The target is a tetratricopeptide repeat protein from Paludisphaera soli.

Target sequence: MDRALPLLEKALARQKSRLGADHASTLNTMSNLAEAYQSAGKMDLALPLYEETLRLVRARMGPSHPDTLACMNNLAVSYQYAGRPEKAAPLLEETLERMRAELAEGHPDTLAGMNNLAAAYRQA

Starting nanobody: QVQLVESGGGLVQAGGSLRLSCAASGRTLSTYSVGWFRQAQGKEREFVATISASGGSTYYTNSVKGRFTISRDDATNTVYLQMNSLKPEDTAIYYCAATLFISTFGPPQAFLFPYWGQGTQVTVSS

Structure prediction before any mutation:
Amino acid sequence: MDRALPLLEKALARQKSRLGADHASTLNTMSNLAEAYQSAGKMDLALPLYEETLRLVRARMGPSHPDTLACMNNLAVSYQYAGRPEKAAPLLEETLERMRAELAEGHPDTLAGMNNLAAAYRQA
Amino acid sequence: QVQLVESGGGLVQAGGSLRLSCAASGRTLSTYSVGWFRQAQGKEREFVATISASGGSTYYTNSVKGRFTISRDDATNTVYLQMNSLKPEDTAIYYCAATLFISTFGPPQAFLFPYWGQGTQVTVSS
Repeated sequence: MDRALPLLEKALARQKSRLGADHASTLNTMSNLAEAYQSAGKMDLALPLYEETLRLVRARMGPSHPDTLACMNNLAVSYQYAGRPEKAAPLLEETLERMRAELAEGHPDTLAGMNNLAAAYRQA
Repeated sequence: QVQLVESGGGLVQAGGSLRLSCAASGRTLSTYSVGWFRQAQGKEREFVATISASGGSTYYTNSVKGRFTISRDDATNTVYLQMNSLKPEDTAIYYCAATLFISTFGPPQAFLFPYWGQGTQVTVSS
């Protein structure tokens, strides 16, 4: 039994009302709740929440900000768990493109990005 | 946004200990996951340890497991790295970094952390 879900749902509702949807605490709770839904196998709830979190962070911070890229990575992993690697790959491709623009090809982060994308391709 | 300042670095003999602190201002650290990274002269910045916003999840690079402990004290808005059994190979500038969105899969990537301290030097003499 996942007792965390009701607590996170209540916390999110209160944070949205008190702090706003794009406040750092609210966004953190959205991400935690999405992860909790995913762990409970409730992908029909997890995916929309990860998608909304990315939308809000992208709108506030821009498409290249590290927070935006981290949200893209988390959504891509969630798509892989949902058996939808074709939706994960474009997100991982964009993140890798950003890494290649800023980092050397042998940089540890670039190599990690390549491995993540390869995993999505193998699943497809 | 959140501003981070590291302290506690210095010169220590091999086998010794240091505790690094990462203090935040501007915003509380309680909503952030925090990582320690290090950069030795002439090397790329590498991951050392992370601690989740809840404090329940920690992760360490293999070369420091069993020797380093990351912890957080949200009441004082500070994250610590306790470094024991130090080796000359641990010599580096140590940076703390913070993010709202740490990945639970794949290795910790410095590129995905938006907020960084200025670093504190740790030098371990043989």

All structures and outcomes here were computed, not measured.

The first candidate changed the binder's alanine 53 to serine in CDR2 and phenylalanine 111 to tyrosine in CDR3 (numbering is sequential along each chain). Ala53 had no lasting contact, while Phe111 lay against the target's Leu69, Arg98, Met99, Glu102, Leu103 and Asp109. Predicted affinity rose, and both edits were kept. Tyr111 preserved that packing and added hydrogen bonds to the target's Glu102 and Arg98 backbone, whereas Ser53 only grazed the target. The tyrosine hydroxyl may have mattered more, though neither edit was tested alone.

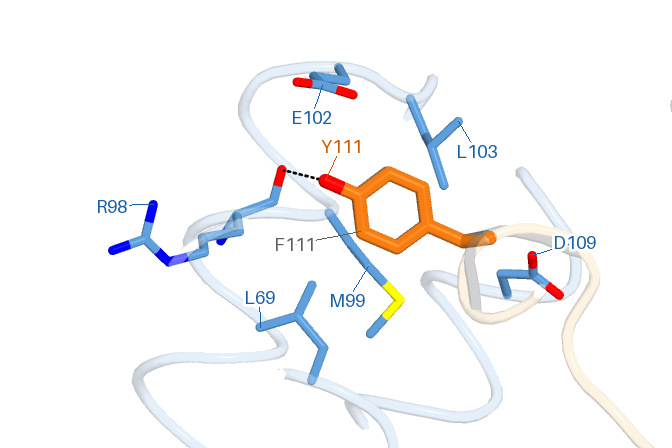
Phenylalanine 111 to tyrosine, with the old side chain gray, the new one orange, and target residues including Arg98 and Glu102 blue. In every panel, a dashed line is a polar contact in that particular model; only those that persist from model to model count as bonds in the text.

Next came phenylalanine 105 to glycine and tyrosine 111 to valine. Phe105, also in CDR3, had touched the target's Asn73, Val77, Leu92 and Asn116. The candidate scored far below the best design so far. Gly105 hardly reached the target, and Val111 retained only target Met99 and Asp109, so removing both rings probably left too little packing.

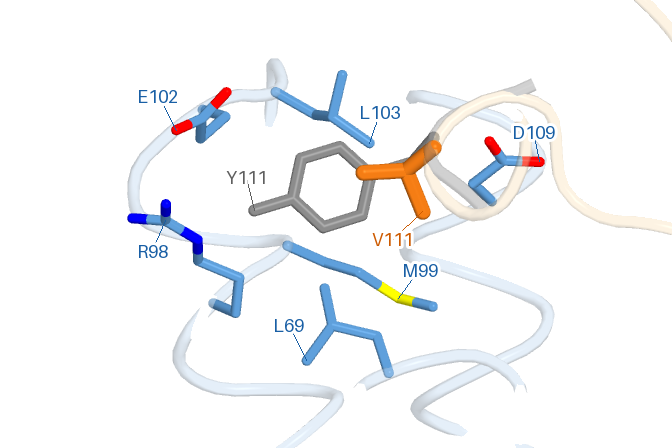
Tyrosine 111 to valine, beside target Met99, Glu102 and Asp109.

Phenylalanine 105 to threonine was paired with leucine 112 to tyrosine, replacing a leucine that rested on target Leu69 and Ala70. The result was a large predicted loss. Thr105 made no stable contact, Tyr112 reached target Asn73, and the binder's Tyr111 lost its bond to the target's Arg98 backbone. Lost packing, crowding or both could have been responsible.

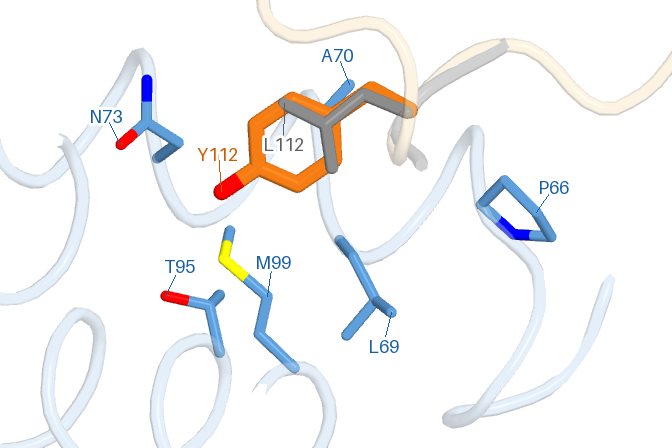
Leucine 112 to tyrosine, near target Leu69, Ala70 and Asn73.

Leucine 100 to valine altered a CDR3 residue that touched target Ala24 and hydrogen-bonded through its backbone to target Asn28. Predicted affinity fell sharply, and the binder could not be placed reliably. Valine is shorter and branches nearer the backbone, which may have disturbed the loop.

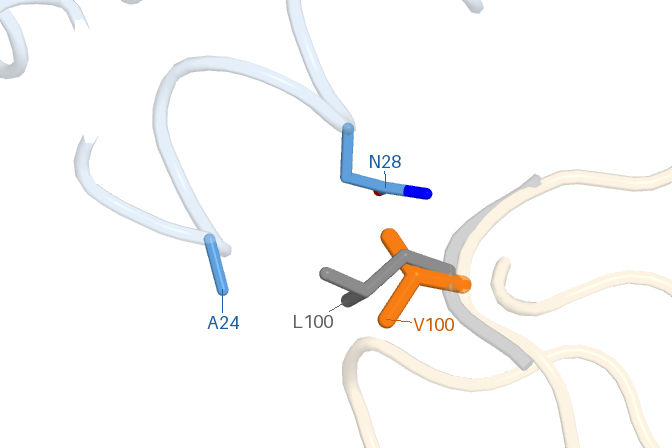
Leucine 100 to valine, with target Ala24 and Asn28.

Tyrosine 115 to phenylalanine removed a hydroxyl from a CDR3 residue that only brushed target Asp67. This candidate scored far below the best design so far, with an uncertain binding position. So faint a contact did not explain the loss.

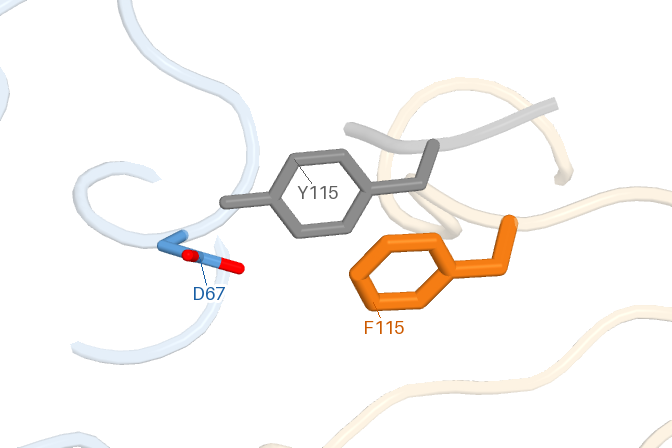
Tyrosine 115 to phenylalanine, beside target Asp67.

Isoleucine 102 to proline changed a CDR3 residue whose backbone hydrogen-bonded to target Asn74. It brought a large predicted gain and was carried forward. The bond remained, and the binder's Thr104 now packed against target Glu35 and Asn74. Because proline restricts backbone rotation, it plausibly held the loop in a shape that let a neighbor make contact.

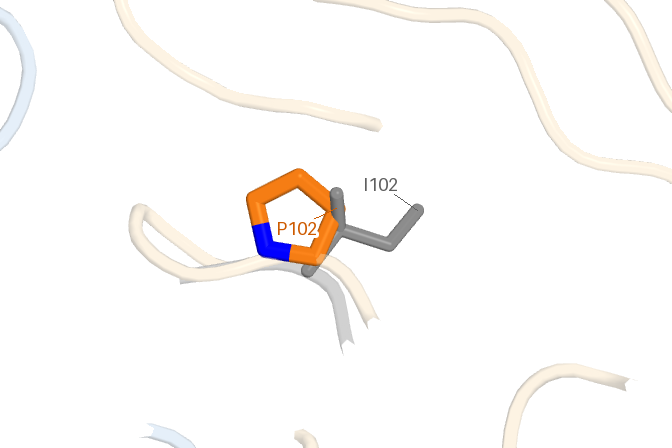
Isoleucine 102 to proline, with no target residue near enough to draw.

With Pro102 in place, tyrosine 115 to phenylalanine was tried again, the tyrosine still skimming target Asp67. Predicted affinity was essentially unchanged, and the edit was dropped. Phe115 had no lasting contact. Perhaps a stiffer loop tolerated the change better; an edit's effect can depend on the surrounding sequence.

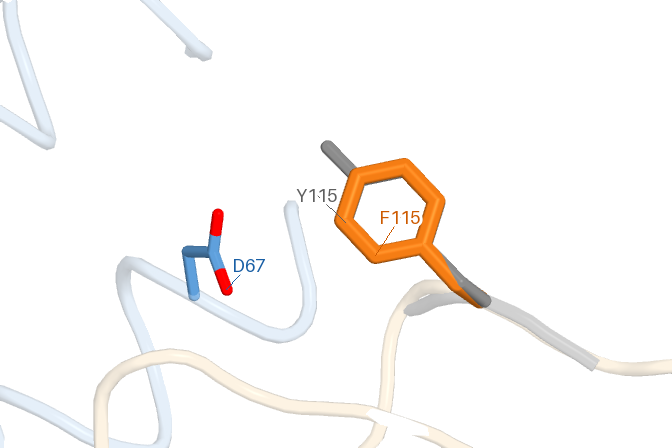
Tyrosine 115 to phenylalanine, with target Asp67.

Leucine 112 to tryptophan enlarged the side chain lying on target Leu69 and Ala70. A large predicted loss followed. Trp112 also reached target Asn73, Thr95 and Met99, but the binder's Thr104 lost a hydrogen bond to target Asn74, and the binder's Gln109 left target Ala112. The bulky ring probably made its contacts at its neighbors' expense.

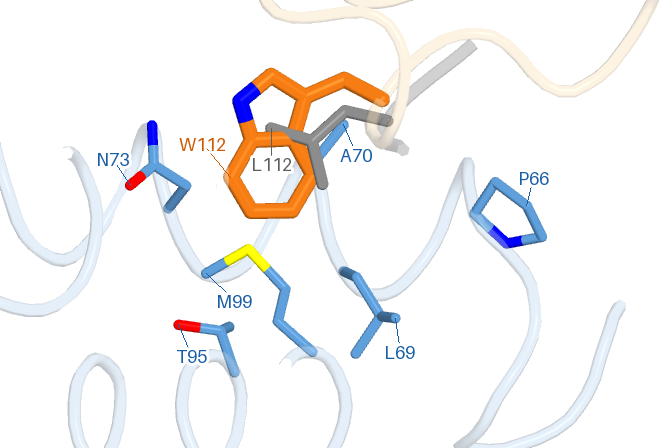
Leucine 112 to tryptophan, near target Leu69, Asn73, Thr95 and Met99.

Another candidate combined phenylalanine 101 to arginine with phenylalanine 105 to isoleucine. Phe101 sat among target Leu27, Ser31, Val57, Asp67 and Cys71, while Phe105 now touched target Val77. Predicted affinity fell steeply, and no dependable pose emerged. A charge likely suited the largely nonpolar pocket poorly, although the other edit may have contributed.

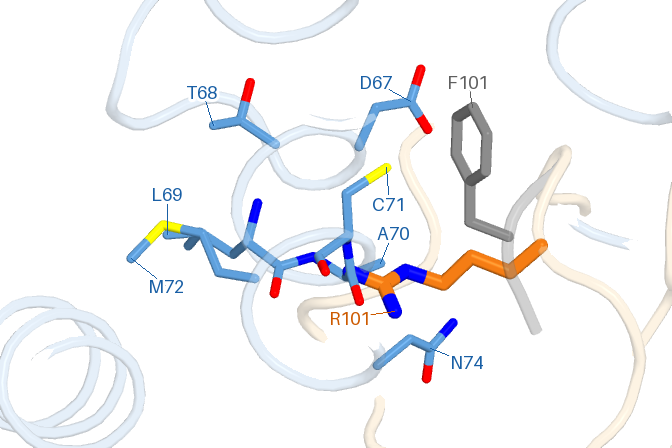
Phenylalanine 101 to arginine, overlaid on the earlier pose near target Asp67, Cys71 and Asn74.

Alanine 110 to proline involved a CDR3 residue with a backbone hydrogen bond to target Asp109. The predicted loss was large. That bond vanished, as did the bond from the binder's Gln109 to the same residue and the contact between framework Glu44 and target His107. Proline lacks a backbone amide hydrogen, which this position probably needed.

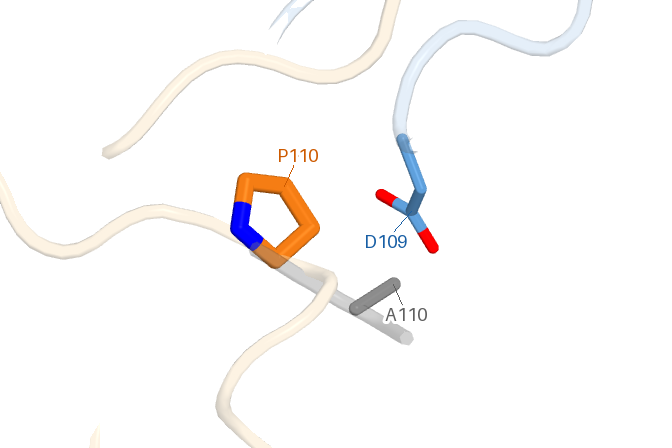
Alanine 110 to proline, beside target Asp109.

Glutamine 109 to histidine came with proline 114 to serine. The glutamine had bonded to the target's Asp109 backbone, and the proline had rested on target His65 and Pro66. The pair scored far below the best design so far. His109 kept only target Ala112, Ser114 traded packing for hydrogen bonds to target Asp67, and the binder's Thr104 and Tyr111 lost hydrogen bonds. The new polar contacts apparently could not compensate.

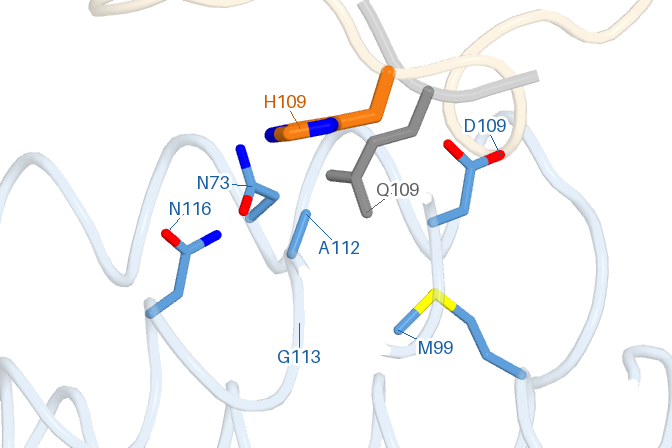
Glutamine 109 to histidine, near target Asn73, Asp109 and Ala112.

Proline 102 to phenylalanine and tyrosine 111 to phenylalanine replaced residues bonded to the target's Asn74 and to its Arg98 and Glu102, respectively. Predicted affinity dropped a long way. Phe111 kept its packing without the hydroxyl's bonds, and the binder's Thr104 lost its contact with target Glu35 and its bonds to target Asn74. This fitted the proposed roles of proline and tyrosine without separating them.

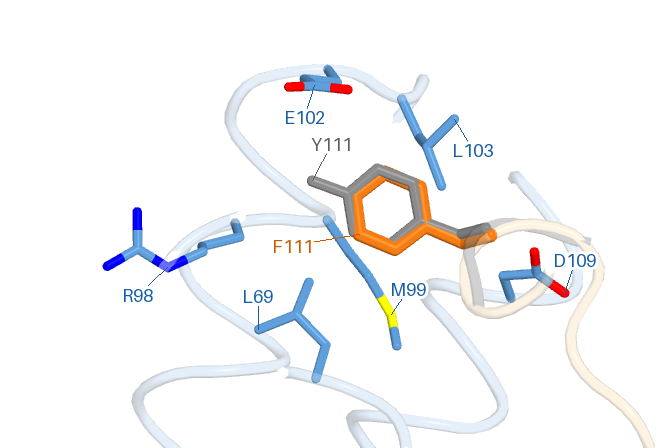
Tyrosine 111 to phenylalanine, among target Arg98, Met99 and Glu102.

Threonine 31 to isoleucine, in CDR1, accompanied phenylalanine 105 to lysine. Thr31 had touched target Ser25 and bonded through its backbone to target Asn28; Phe105 had leaned on target Val77. This was a predicted gain, and both edits stayed. Ile31 kept the bond and packed against target Ala24 and Asn28, while Lys105 still met Val77. Better nonpolar packing may have helped, as may a charge suited to an exposed position, but neither was isolated.

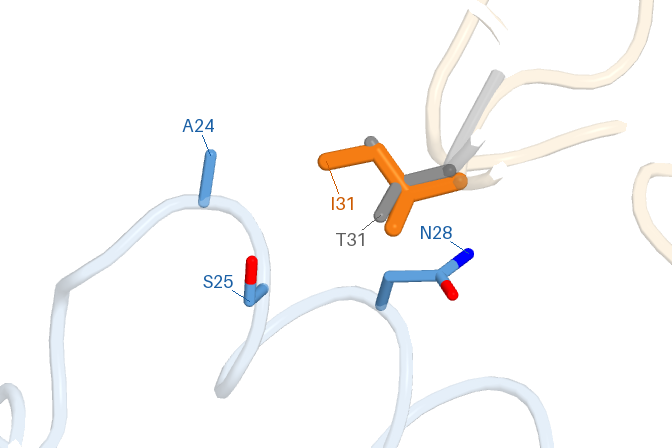
Threonine 31 to isoleucine, with target Ala24, Ser25 and Asn28.

Arginine 27 to tyrosine was tested with proline 102 to asparagine. Arg27, in CDR1, had grazed target His23 and Ala24, and Pro102 had bonded to target Asn74. Predicted affinity fell heavily. Tyr27 had no persistent contact, although Asn102 added hydrogen bonds to target Asn32 and Glu35. Losing proline's rigidity, or the arginine, may have outweighed them.

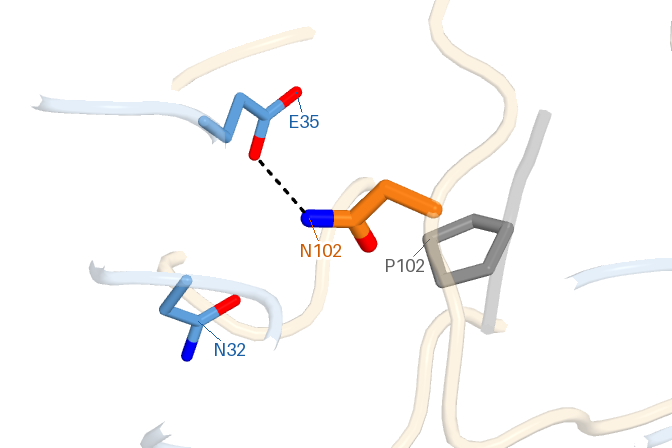
Proline 102 to asparagine, beside target Asn32 and Glu35.

Phenylalanine 101 to tyrosine and tyrosine 115 to phenylalanine changed the ring in the target's Leu27 and Val57 pocket and the ring near its Asp67. The candidate showed a large predicted loss and could not be positioned with confidence. The pocket may have lacked room for a hydroxyl, but the mixed history of the edit at 115 left the cause open.

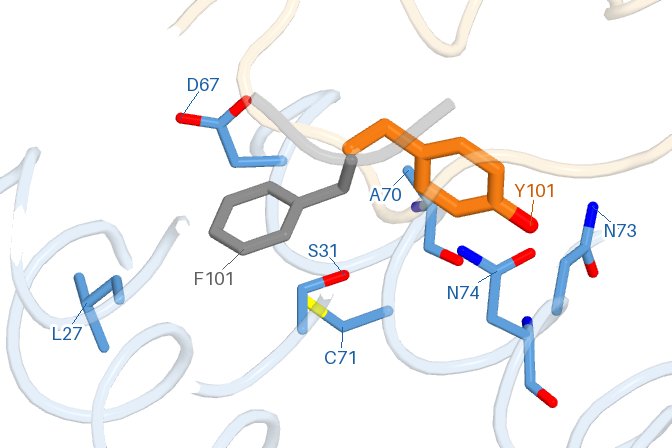
Phenylalanine 101 to tyrosine, overlaid on the earlier pose near target Leu27, Ser31 and Cys71.

Isoleucine 31 to phenylalanine was joined by proline 114 to asparagine. Ile31 had touched target Ala24 and Asn28, and Pro114 target His65 and Pro66. Together they scored far below the best design so far, without a trustworthy pose. Excess bulk at 31 or the loss of proline's packing could have been the reason.

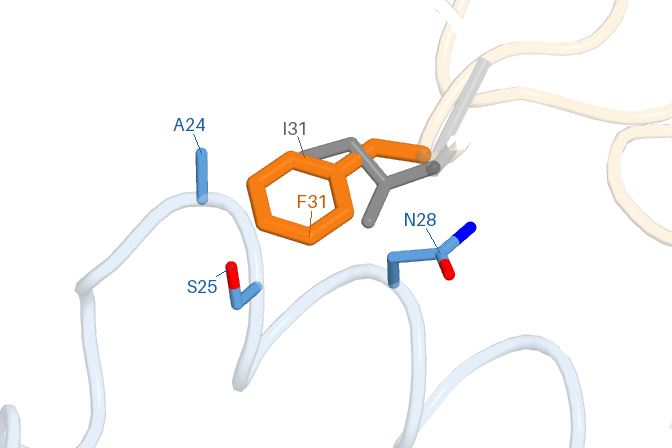
Isoleucine 31 to phenylalanine, overlaid on the earlier pose with target Ala24, Ser25 and Asn28.

Phenylalanine 101 to leucine replaced the ring lying among target Leu27, Ser31, Thr53, Val57, Asp67 and Cys71. Predicted affinity fell greatly. Leu101 reached only Val57, Asp67 and Cys71, suggesting that the pocket needed the ring's size and shape as well as its nonpolar character.

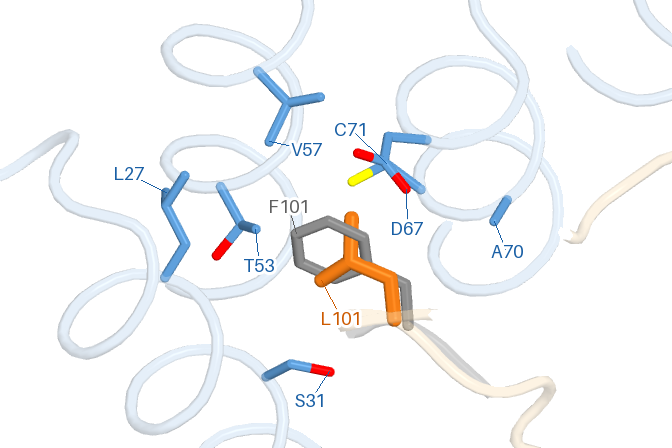
Phenylalanine 101 to leucine, among target Leu27, Thr53, Val57 and Cys71.

The best design overall carried alanine 53 to serine, phenylalanine 111 to tyrosine, isoleucine 102 to proline, threonine 31 to isoleucine and phenylalanine 105 to lysine. It scored far above the start, with a confidently predicted interface.

Final sequence: QVQLVESGGGLVQAGGSLRLSCAASGRTLSIYSVGWFRQAQGKEREFVATISSSGGSTYYTNSVKGRFTISRDDATNTVYLQMNSLKPEDTAIYYCAATLFPSTKGPPQAYLFPYWGQGTQVTVSS

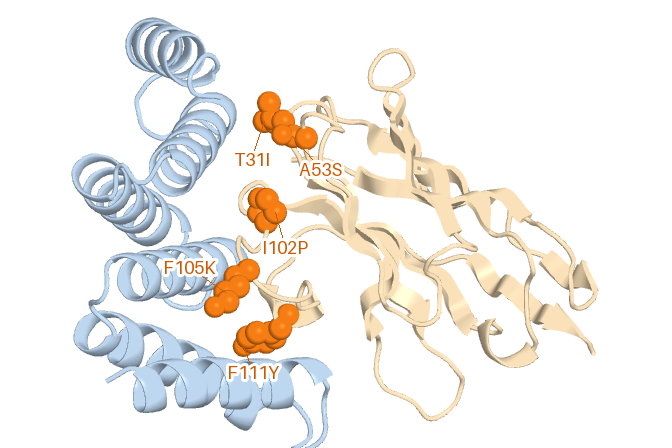
The final complex, with the target pale blue, the binder pale orange and the changed side chains as orange spheres.

The predictions favor a binder that grips this target mainly through CDR3. On the binder, they favor phenylalanine at 101 to fill the pocket, tyrosine at 111 to pack and bond to target Glu102, and proline at 102, apparently to set Thr104 against target Asn74. They support keeping Leu100, Gln109, Leu112 and Pro114, along with a free backbone amide at 110. Isoleucine at 31 and lysine at 105 are favored as a pair, so 105 need not be aromatic. They disfavor large rings at 112, proline at 110, valine at 100 and every replacement tried at 101, and they warn against adding contacts at the cost of those the loop already makes.